Reading an antibody interface against a Formosa quinol monooxygenase, edit by edit

The chemical problem here is a mixed surface. The target, a putative quinol monooxygenase from unclassified Formosa, offers a greasy patch between a helix and a strand, but charged side chains of both signs ring that patch. A binder has to bury nonpolar groups in the middle, satisfy the strand's backbone, and match charges around the rim. The binder is an antibody Fv, and residues are numbered straight along each chain as shown.

Target sequence: MKNQLSIIAKISAKAEHTEFVKDALLHLVKASRPDKGCINYNLLQDNTDKNSFVVYENWKDEAALDLHLNTAHFKAFMEKTEGMLSEFTVNKMTMIS

Starting design: VH: QVQLVQSGAEVKKPGSSVKVSCKASGGGSNLGVISWVRQAPGQGLEWMGWIRPSKGETNYAQKFQGRVIITADESSNTAYMELNSLKSEDTAVYYCAKNILWPIFGTNSPKIGAMDIWGQGTMVTVSS VL: DIVLTQTPLSLPVSLGDQASISCRSSQSLLDSQGSNELHWYLQKPGQSPKLLIYKASYRDSGVPDRFSGSGSGTDFTLKISRVEAEDLGVYFCSQSLDGIVFTFGAGTKLELK

The two are predicted to dock like this:
């Protein structure tokens, strides 16, 4: 609990790329769960806007997140999806409840 | 796996122009961000500029501002570098390279980073 | 522009030696997110440059663990624990601090004594 880091990543696909982006996110989730210091890594899709996704992540600390962002599978995700997204934001958060 | 394949070697006269192509292929690839880097014989690497076709953005090294034009055709996954008013000092191997993109926390604007994948290079010789 | 100064410019070695190459930046390469935007490339004779190390210390895929990068801010080091014949060539550092303008060091030639 101390120093634990939560992440909200908001990803919106351009409509013509939604299925490709969804598949890329599913592969990223599978590859990321074993990353050192990963507590959990969950992909959510908006019930109304099917092009909109959230990845909810919990990491042991900031160092664990930093290692994750520099993995081959994260780099591959960024490369594969360049130009296909209308939104990609990553926010660091503290769990307060 | 993404590969970058460049057009063939060129011999040019001073005062003319050259246009080098760089085609991205393999594995559902797109251009992403493409940088151009040159290397004169026996010399180091010199970054010339980049293009980000998805946002219609380009940026050029100050040294080449006004002489270089970088363009892209997304439908063919091909980037182009045109260098005008050629001089003998422009004799070099010209590389294209694909940049890595990294998220910036709290923003919707990934940062352009290292050059991960490189083309084979295109020799341009400028001689009188 | 950010100037990167590599030392030495030429590094003669025997196979099996340790090797160390320095890159010094005219300004800090530590960005606002705590990332050191300094990268290392190897250009083998007759080949295109290949990325080895990014963000000072992360090895690119397929790069042997005998390569390691370290440093922060203005001073960076690339080390090779046991030089092999395939490691010979020219090593360049490069920076991407602002993600807009990129520069390279002059290169360090790793060559046999």

In the starting model, the long CDR-H3 did most of the work. VH Phe105 sat on target Leu65, Leu69, Val90 and Lys92, and VH Gly106 paired backbone to backbone with target Val90. VH Arg52 and Ser54 held target Glu82, while the VL residues Tyr54, Lys55 and Tyr58 gathered around target Asn70. All structures and effects below come from computation, the effects being interface scores from a prediction model, and nothing has been tested at the bench.

1. Looking at VH G32Q/N108S/D116P, the predicted binding verdict was unfavorable. The template stayed as it was. In CDR-H1, Gln32 gained packing on target Glu82. In CDR-H3, Asn108 had hydrogen-bonded to the backbone of target Ser86 and Phe88, and Ser108 kept only faint contact with the strand. Pro116 lost Asp116's salt bridge to target Lys75. Proline carries no charge, so that loss may have contributed, but the three edits cannot be separated.

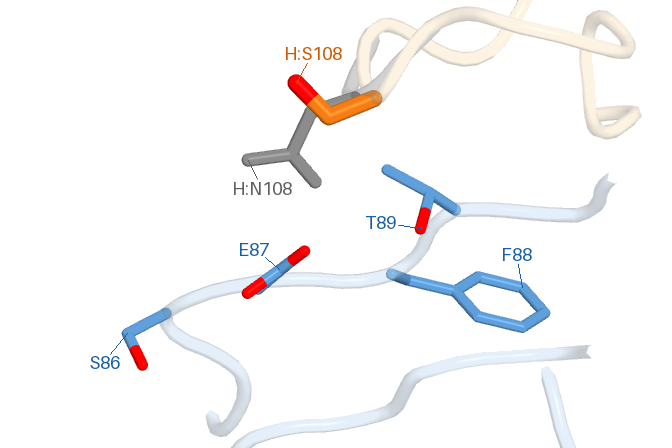
VH N108S, with the old side chain gray, the new one orange and target residues Ser86, Glu87, Phe88 and Thr89 blue. Throughout, dashed lines are the polar contacts of just the one model drawn; the text goes by what most predictions agree on, which may be fewer bonds.

2. Put simply, VH S54E with VL Y54I/Y58F made this binder stick to the target about as before, by prediction. The template was kept. In CDR-H2, Glu54 swapped a hydrogen bond with target Glu82 for a salt bridge to target Lys14. Framework Ile54 had little left of Tyr54's hold on target Asn70. In CDR-L2, Phe58 gave up the hydrogen bond to target Asp66 but packed on Asp66, Leu67 and Asn70. The new contacts probably offset the lost ones.

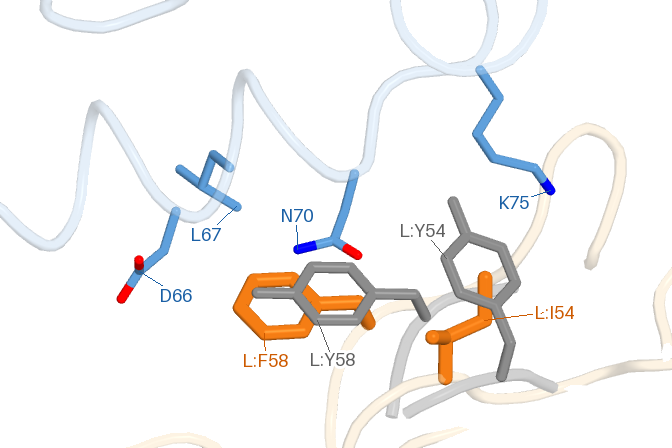
VL Y58F and Y54I, with target residues Asp66, Leu67, Asn70 and Lys75.

3. VH L101I/G106R with VL Y58T seemed to diminish the predicted affinity, and the template did not change. In CDR-H3, Ile101 moved from target Glu82 to Met78, while Arg106 preserved the backbone pairing with target Val90 and added packing on Asn91. In CDR-L2, Thr58 lost all steady contact, including Tyr58's hydrogen bond to target Asp66. Threonine is much smaller than tyrosine, which may explain that gap, though not necessarily the whole result.

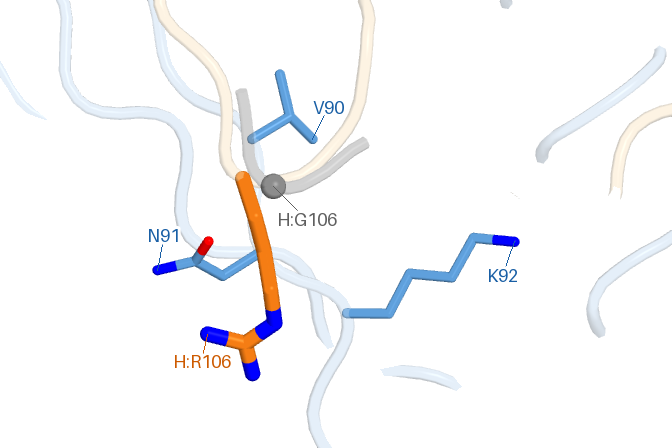
VH G106R, with target residues Val90, Asn91 and Lys92.

4. VH G106L/D116E with VL Y54A left the predicted hold of the binder on the target, versus the template, far looser. The template stood. The two CDR-H3 edits touched the backbone pairing with target Val90 and the salt bridge to target Lys75; the framework edit removed the tyrosine ring resting on target Asn70. The model could not settle on a reliable arrangement, so no new contacts can be read. Alanine has no ring to replace tyrosine's, a likely part of the loss.

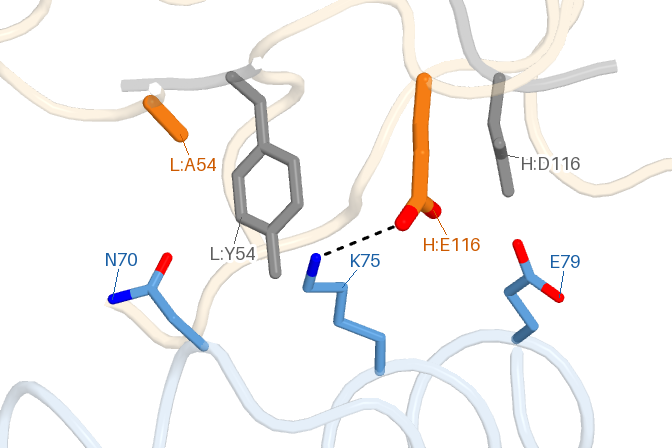
VH D116E and VL Y54A, with target residues Asn70, Lys75 and Glu79.

5. Looking at VH F105G/N108L with VL Y54W, the predicted verdict was unfavorable, and the template was retained. In CDR-H3, Gly105 gave up nearly all of Phe105's packing, and Leu108 packed on target Ser86 and Glu87 without Asn108's hydrogen bonds. Framework Trp54 spread over target Asp66, Leu67 and Asn70. The whole pose shifted, and Gly106 lost its pairing with target Val90. Glycine has no side chain to fill the greasy patch, which probably hurt.

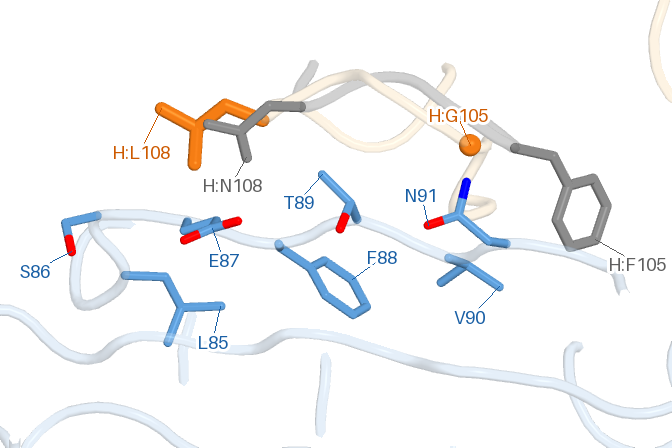
VH N108L and F105G, with target residues Leu85, Ser86, Glu87, Phe88, Thr89, Val90 and Asn91.

6. Put simply, VH G32S/R52L/N108I made this binder stick to the target less tightly, again by prediction. The template carried on unchanged. In CDR-H1, Ser32 packed on target Glu79. In CDR-H2, Leu52 still touched target Glu82 but lost Arg52's salt bridge. In CDR-H3, Ile108 packed on target Leu85 through Phe88, yet had no hydrogen bonds to the strand. Uncharged leucine cannot answer a glutamate's charge, one plausible cause among the three edits.

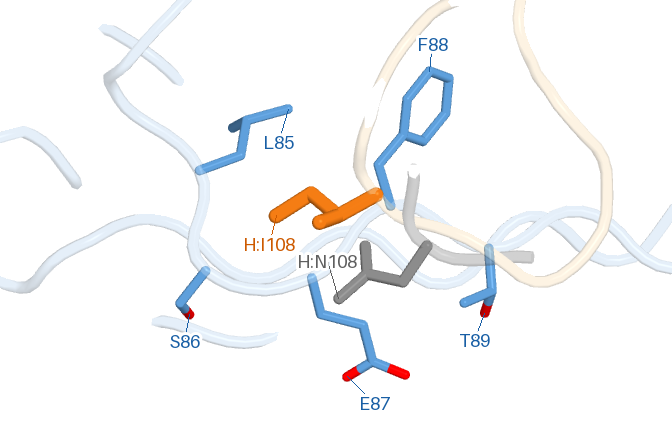
VH N108I, with target residues Leu85, Ser86, Glu87, Phe88 and Thr89.

7. VL D60E, a lone CDR-L2 edit, seemed to leave the predicted affinity intact, and the template was not replaced. Glu60 kept the salt bridge that Asp60 had made with target Lys75. Elsewhere, VH Pro103 lost its packing on target Met78 and VH Asp116 its own bridge to Lys75. Since both acids carry the same charge, the swap was probably close to interchangeable here.

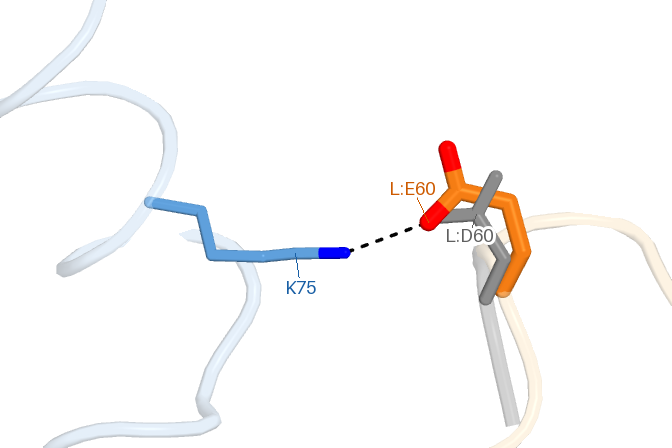
VL D60E, with target residue Lys75.

8. VH D116S with VL S35N/Y58W left the predicted hold on the target, versus the template, tighter. All three edits were carried forward. In CDR-H3, Ser116 gave up the salt bridge to target Lys75, along with Asp116's nearness to target Glu79. Asn35 in CDR-L1 touched nothing steadily, as before. In CDR-L2, Trp58 traded the hydrogen bond to target Asp66 for packing on Asp66, Leu67 and Asn70, and VL Tyr54 gained hydrogen bonds to Asn70 and Lys75. Tryptophan's larger aromatic surface may have helped, but no single edit was isolated.

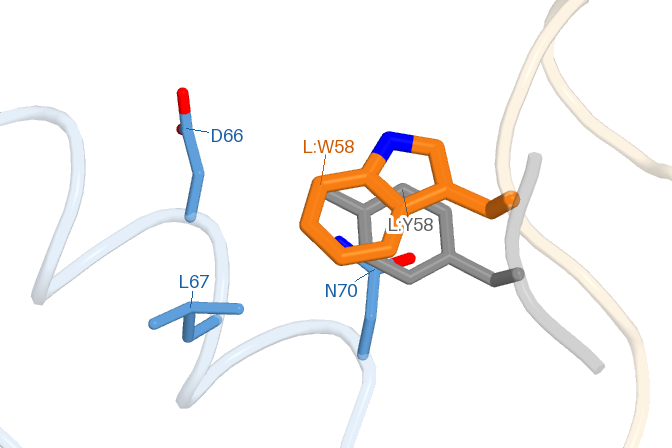
VL Y58W, with target residues Asp66, Leu67 and Asn70.

9. Looking at VH N30D/S54D/G106A, the predicted verdict was strongly unfavorable, so the template remained. Asn30 in CDR-H1 and Ser54 in CDR-H2 had both hydrogen-bonded at target Glu82, and Gly106 in CDR-H3 had paired with target Val90. No dependable pose emerged to show what replaced them. Two added acids near a glutamate would be expected to repel it, although S54E had been tolerated in an earlier set, so position 54 cannot simply be blamed.

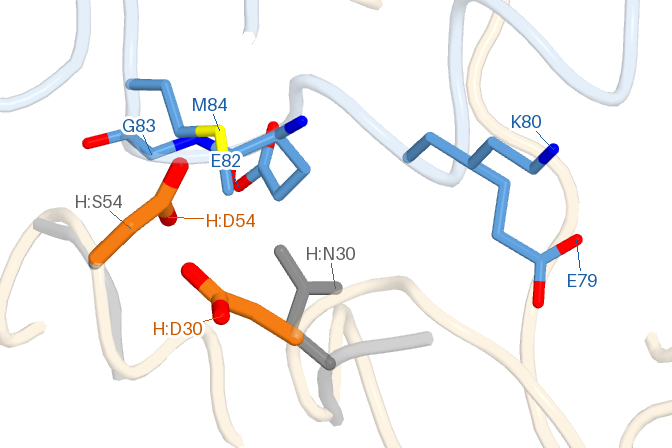
VH N30D and S54D, laid onto the earlier design's pose, with target residues Glu79, Lys80, Glu82, Gly83 and Met84.

10. Put simply, VH N30T/N108Y with VL Y54H made this binder stick to the target much less tightly, as modelled. The template held its place. In CDR-H1, Thr30 lost Asn30's hydrogen bond to the backbone of target Glu82. Tyr108 in CDR-H3 packed on target Ser86, Glu87 and Phe88. Framework His54 kept a hydrogen bond to target Lys75 but lost every contact with Asn70. The smaller histidine ring may cover less of that spot, though the edits came together.

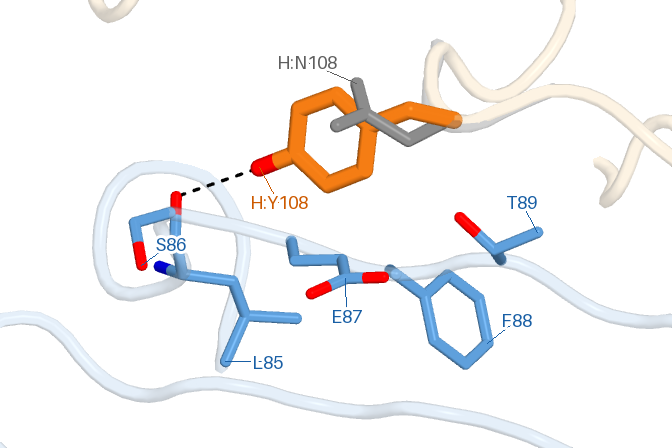
VH N108Y, with target residues Leu85, Ser86, Glu87, Phe88 and Thr89.

11. VH F105L, a single edit in CDR-H3, seemed to diminish the predicted affinity sharply. The template was left alone. Phe105 had packed on target Leu65, Leu69, Val90 and Lys92; with Leu105 the model gave no trustworthy pose. Leucine is nonpolar too, so the missing aromatic ring is the likely reason.

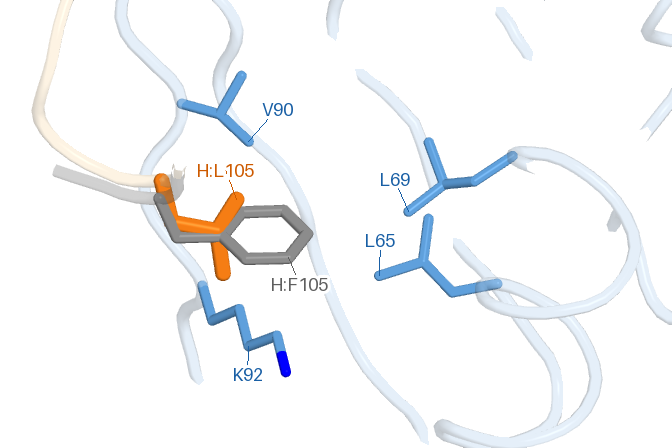
VH F105L, with target residues Leu65, Leu69, Val90 and Lys92.

12. VL E37Q, in CDR-L1, left the predicted hold on the target, versus the template, as it was. The template was not updated. Neither Glu37 nor Gln37 had steady contact with the target, so losing a negative charge there probably mattered little.

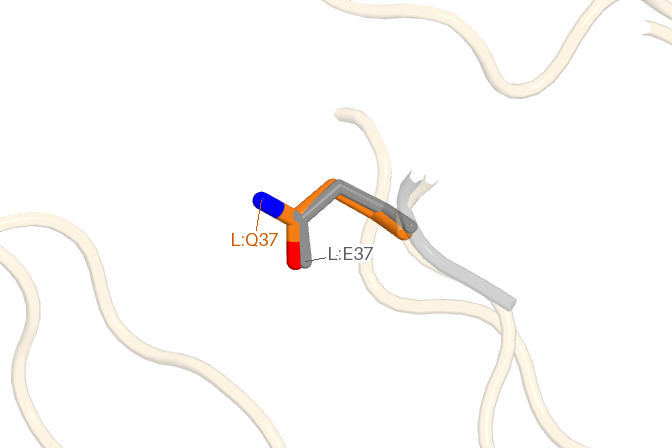
VL E37Q, where no target residue is close enough to be drawn.

13. Looking at VH W102Q with VL Q33D/I100R, the predicted verdict was favorable, and all three edits joined the template. In CDR-H3, Trp102 had packed on target Lys75, whereas Gln102 only grazed Met78. Asp33 in CDR-L1 and Arg100 in CDR-L3 had no steady target contact, nor had the residues they replaced. These contacts do not explain the gain.

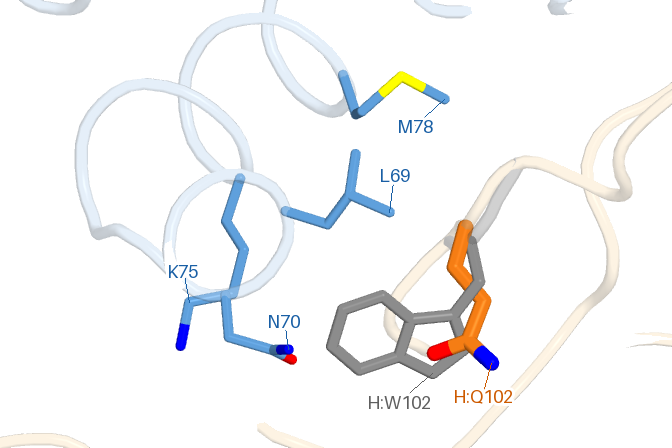
VH W102Q, with target residues Leu69, Asn70, Lys75 and Met78.

14. Put simply, VH F105L, now tried on the newer template, made this binder stick to the target far less tightly, by prediction. The template survived. This time a pose was visible: Leu105 kept target Val90 and Lys92 but lost Leu65 and Leu69. Leucine is smaller than phenylalanine and probably could not span the whole patch.

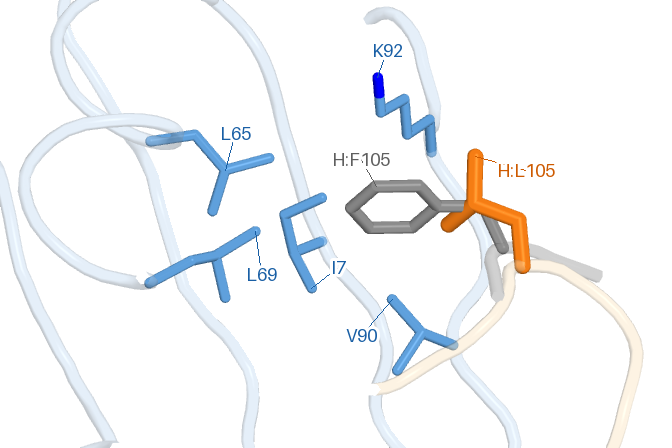
VH F105L, with target residues Ile7, Leu65, Leu69, Val90 and Lys92.

15. VH N30L/K98V with VL Y54Q seemed to diminish the predicted affinity greatly, and the template stayed put. The edits replaced Asn30's hydrogen bond to the backbone of target Glu82 in CDR-H1, Lys98's packing on target Glu79 in CDR-H3, and framework Tyr54's contacts with target Asn70 and Lys75. The resulting pose was too uncertain to read. Valine lacks the positive charge that suits Glu79, which may be one factor of several.

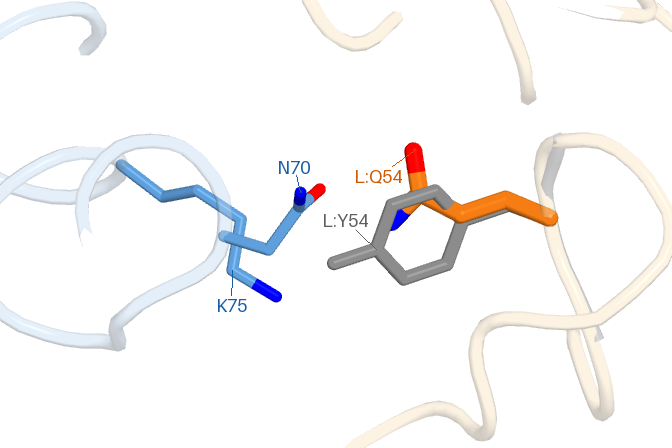
VL Y54Q, laid onto the earlier design's pose, with target residues Asn70 and Lys75.

16. VH P110V, alone in CDR-H3, left the predicted hold on the target, versus the template, far tighter, and it was carried forward. Val110 itself touched target Met78 less than Pro110 had. The gains lay elsewhere: Asn30 hydrogen-bonded to the backbone of target Glu79, Gln102 to that of Leu69, and Pro103 packed on Met78. The benefit therefore seems indirect, perhaps through a resettled loop.

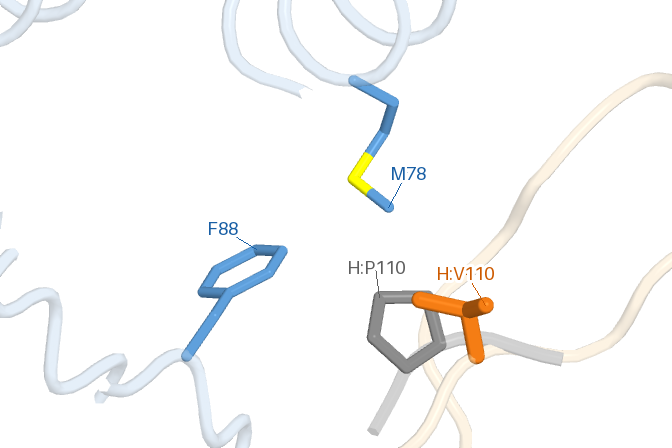
VH P110V, with target residues Met78 and Phe88.

That last candidate is the overall best, predicted to bind far better than the start. It carries VH W102Q/P110V/D116S and VL Q33D/S35N/Y58W/I100R.

Final design: VH: QVQLVQSGAEVKKPGSSVKVSCKASGGGSNLGVISWVRQAPGQGLEWMGWIRPSKGETNYAQKFQGRVIITADESSNTAYMELNSLKSEDTAVYYCAKNILQPIFGTNSVKIGAMSIWGQGTMVTVSS VL: DIVLTQTPLSLPVSLGDQASISCRSSQSLLDSDGNNELHWYLQKPGQSPKLLIYKASWRDSGVPDRFSGSGSGTDFTLKISRVEAEDLGVYFCSQSLDGRVFTFGAGTKLELK

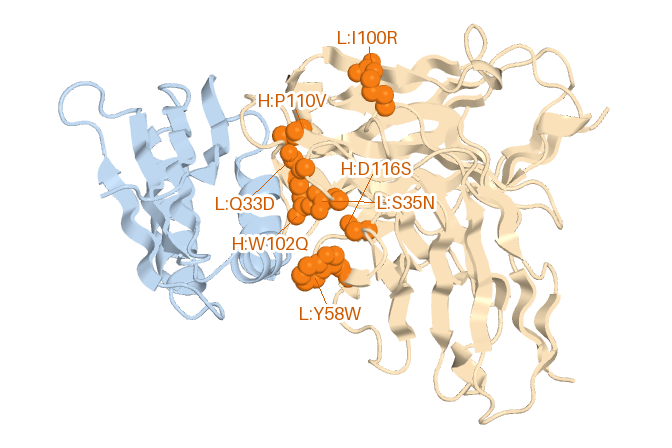
The whole final complex, target pale blue and binder pale orange, with side chains that differ from the start as orange spheres.

What this target wants from a binder, as far as the predictions favor anything, starts with an aromatic at VH 105. Leucine failed there alone on two templates, so phenylalanine over target Leu65, Leu69, Val90 and Lys92 is the firmest lesson. Next to it, keep VH Gly106 paired with target Val90; Arg, Leu and Ala all appeared in losing sets, though never alone. VH Asn108 suits the strand because it can hydrogen-bond to its backbone, and Ser, Leu, Ile and Tyr there also came only in losing sets.

Around the acidic rim, the predictions favor polar Asn at VH 30, and positive Arg52 and Lys98 facing target Glu82 and Glu79. The evidence again comes from combined edits. On the VL side, keep Tyr54 by target Asn70 and Lys75, with some doubt, since Ile there sat in a neutral set. At VL 58, a broad aromatic looks best: Trp came in a winning set, Phe in a neutral one, Thr in a losing one.

VH 110 favors valine over proline, a clean single-edit result. VH 116 does not need its acid, since Ser sat in a winning set, while VL 60 accepts either acid. Above all, avoid shrinking the aromatic at VH 105 or trading the strand's hydrogen bonds for grease alone.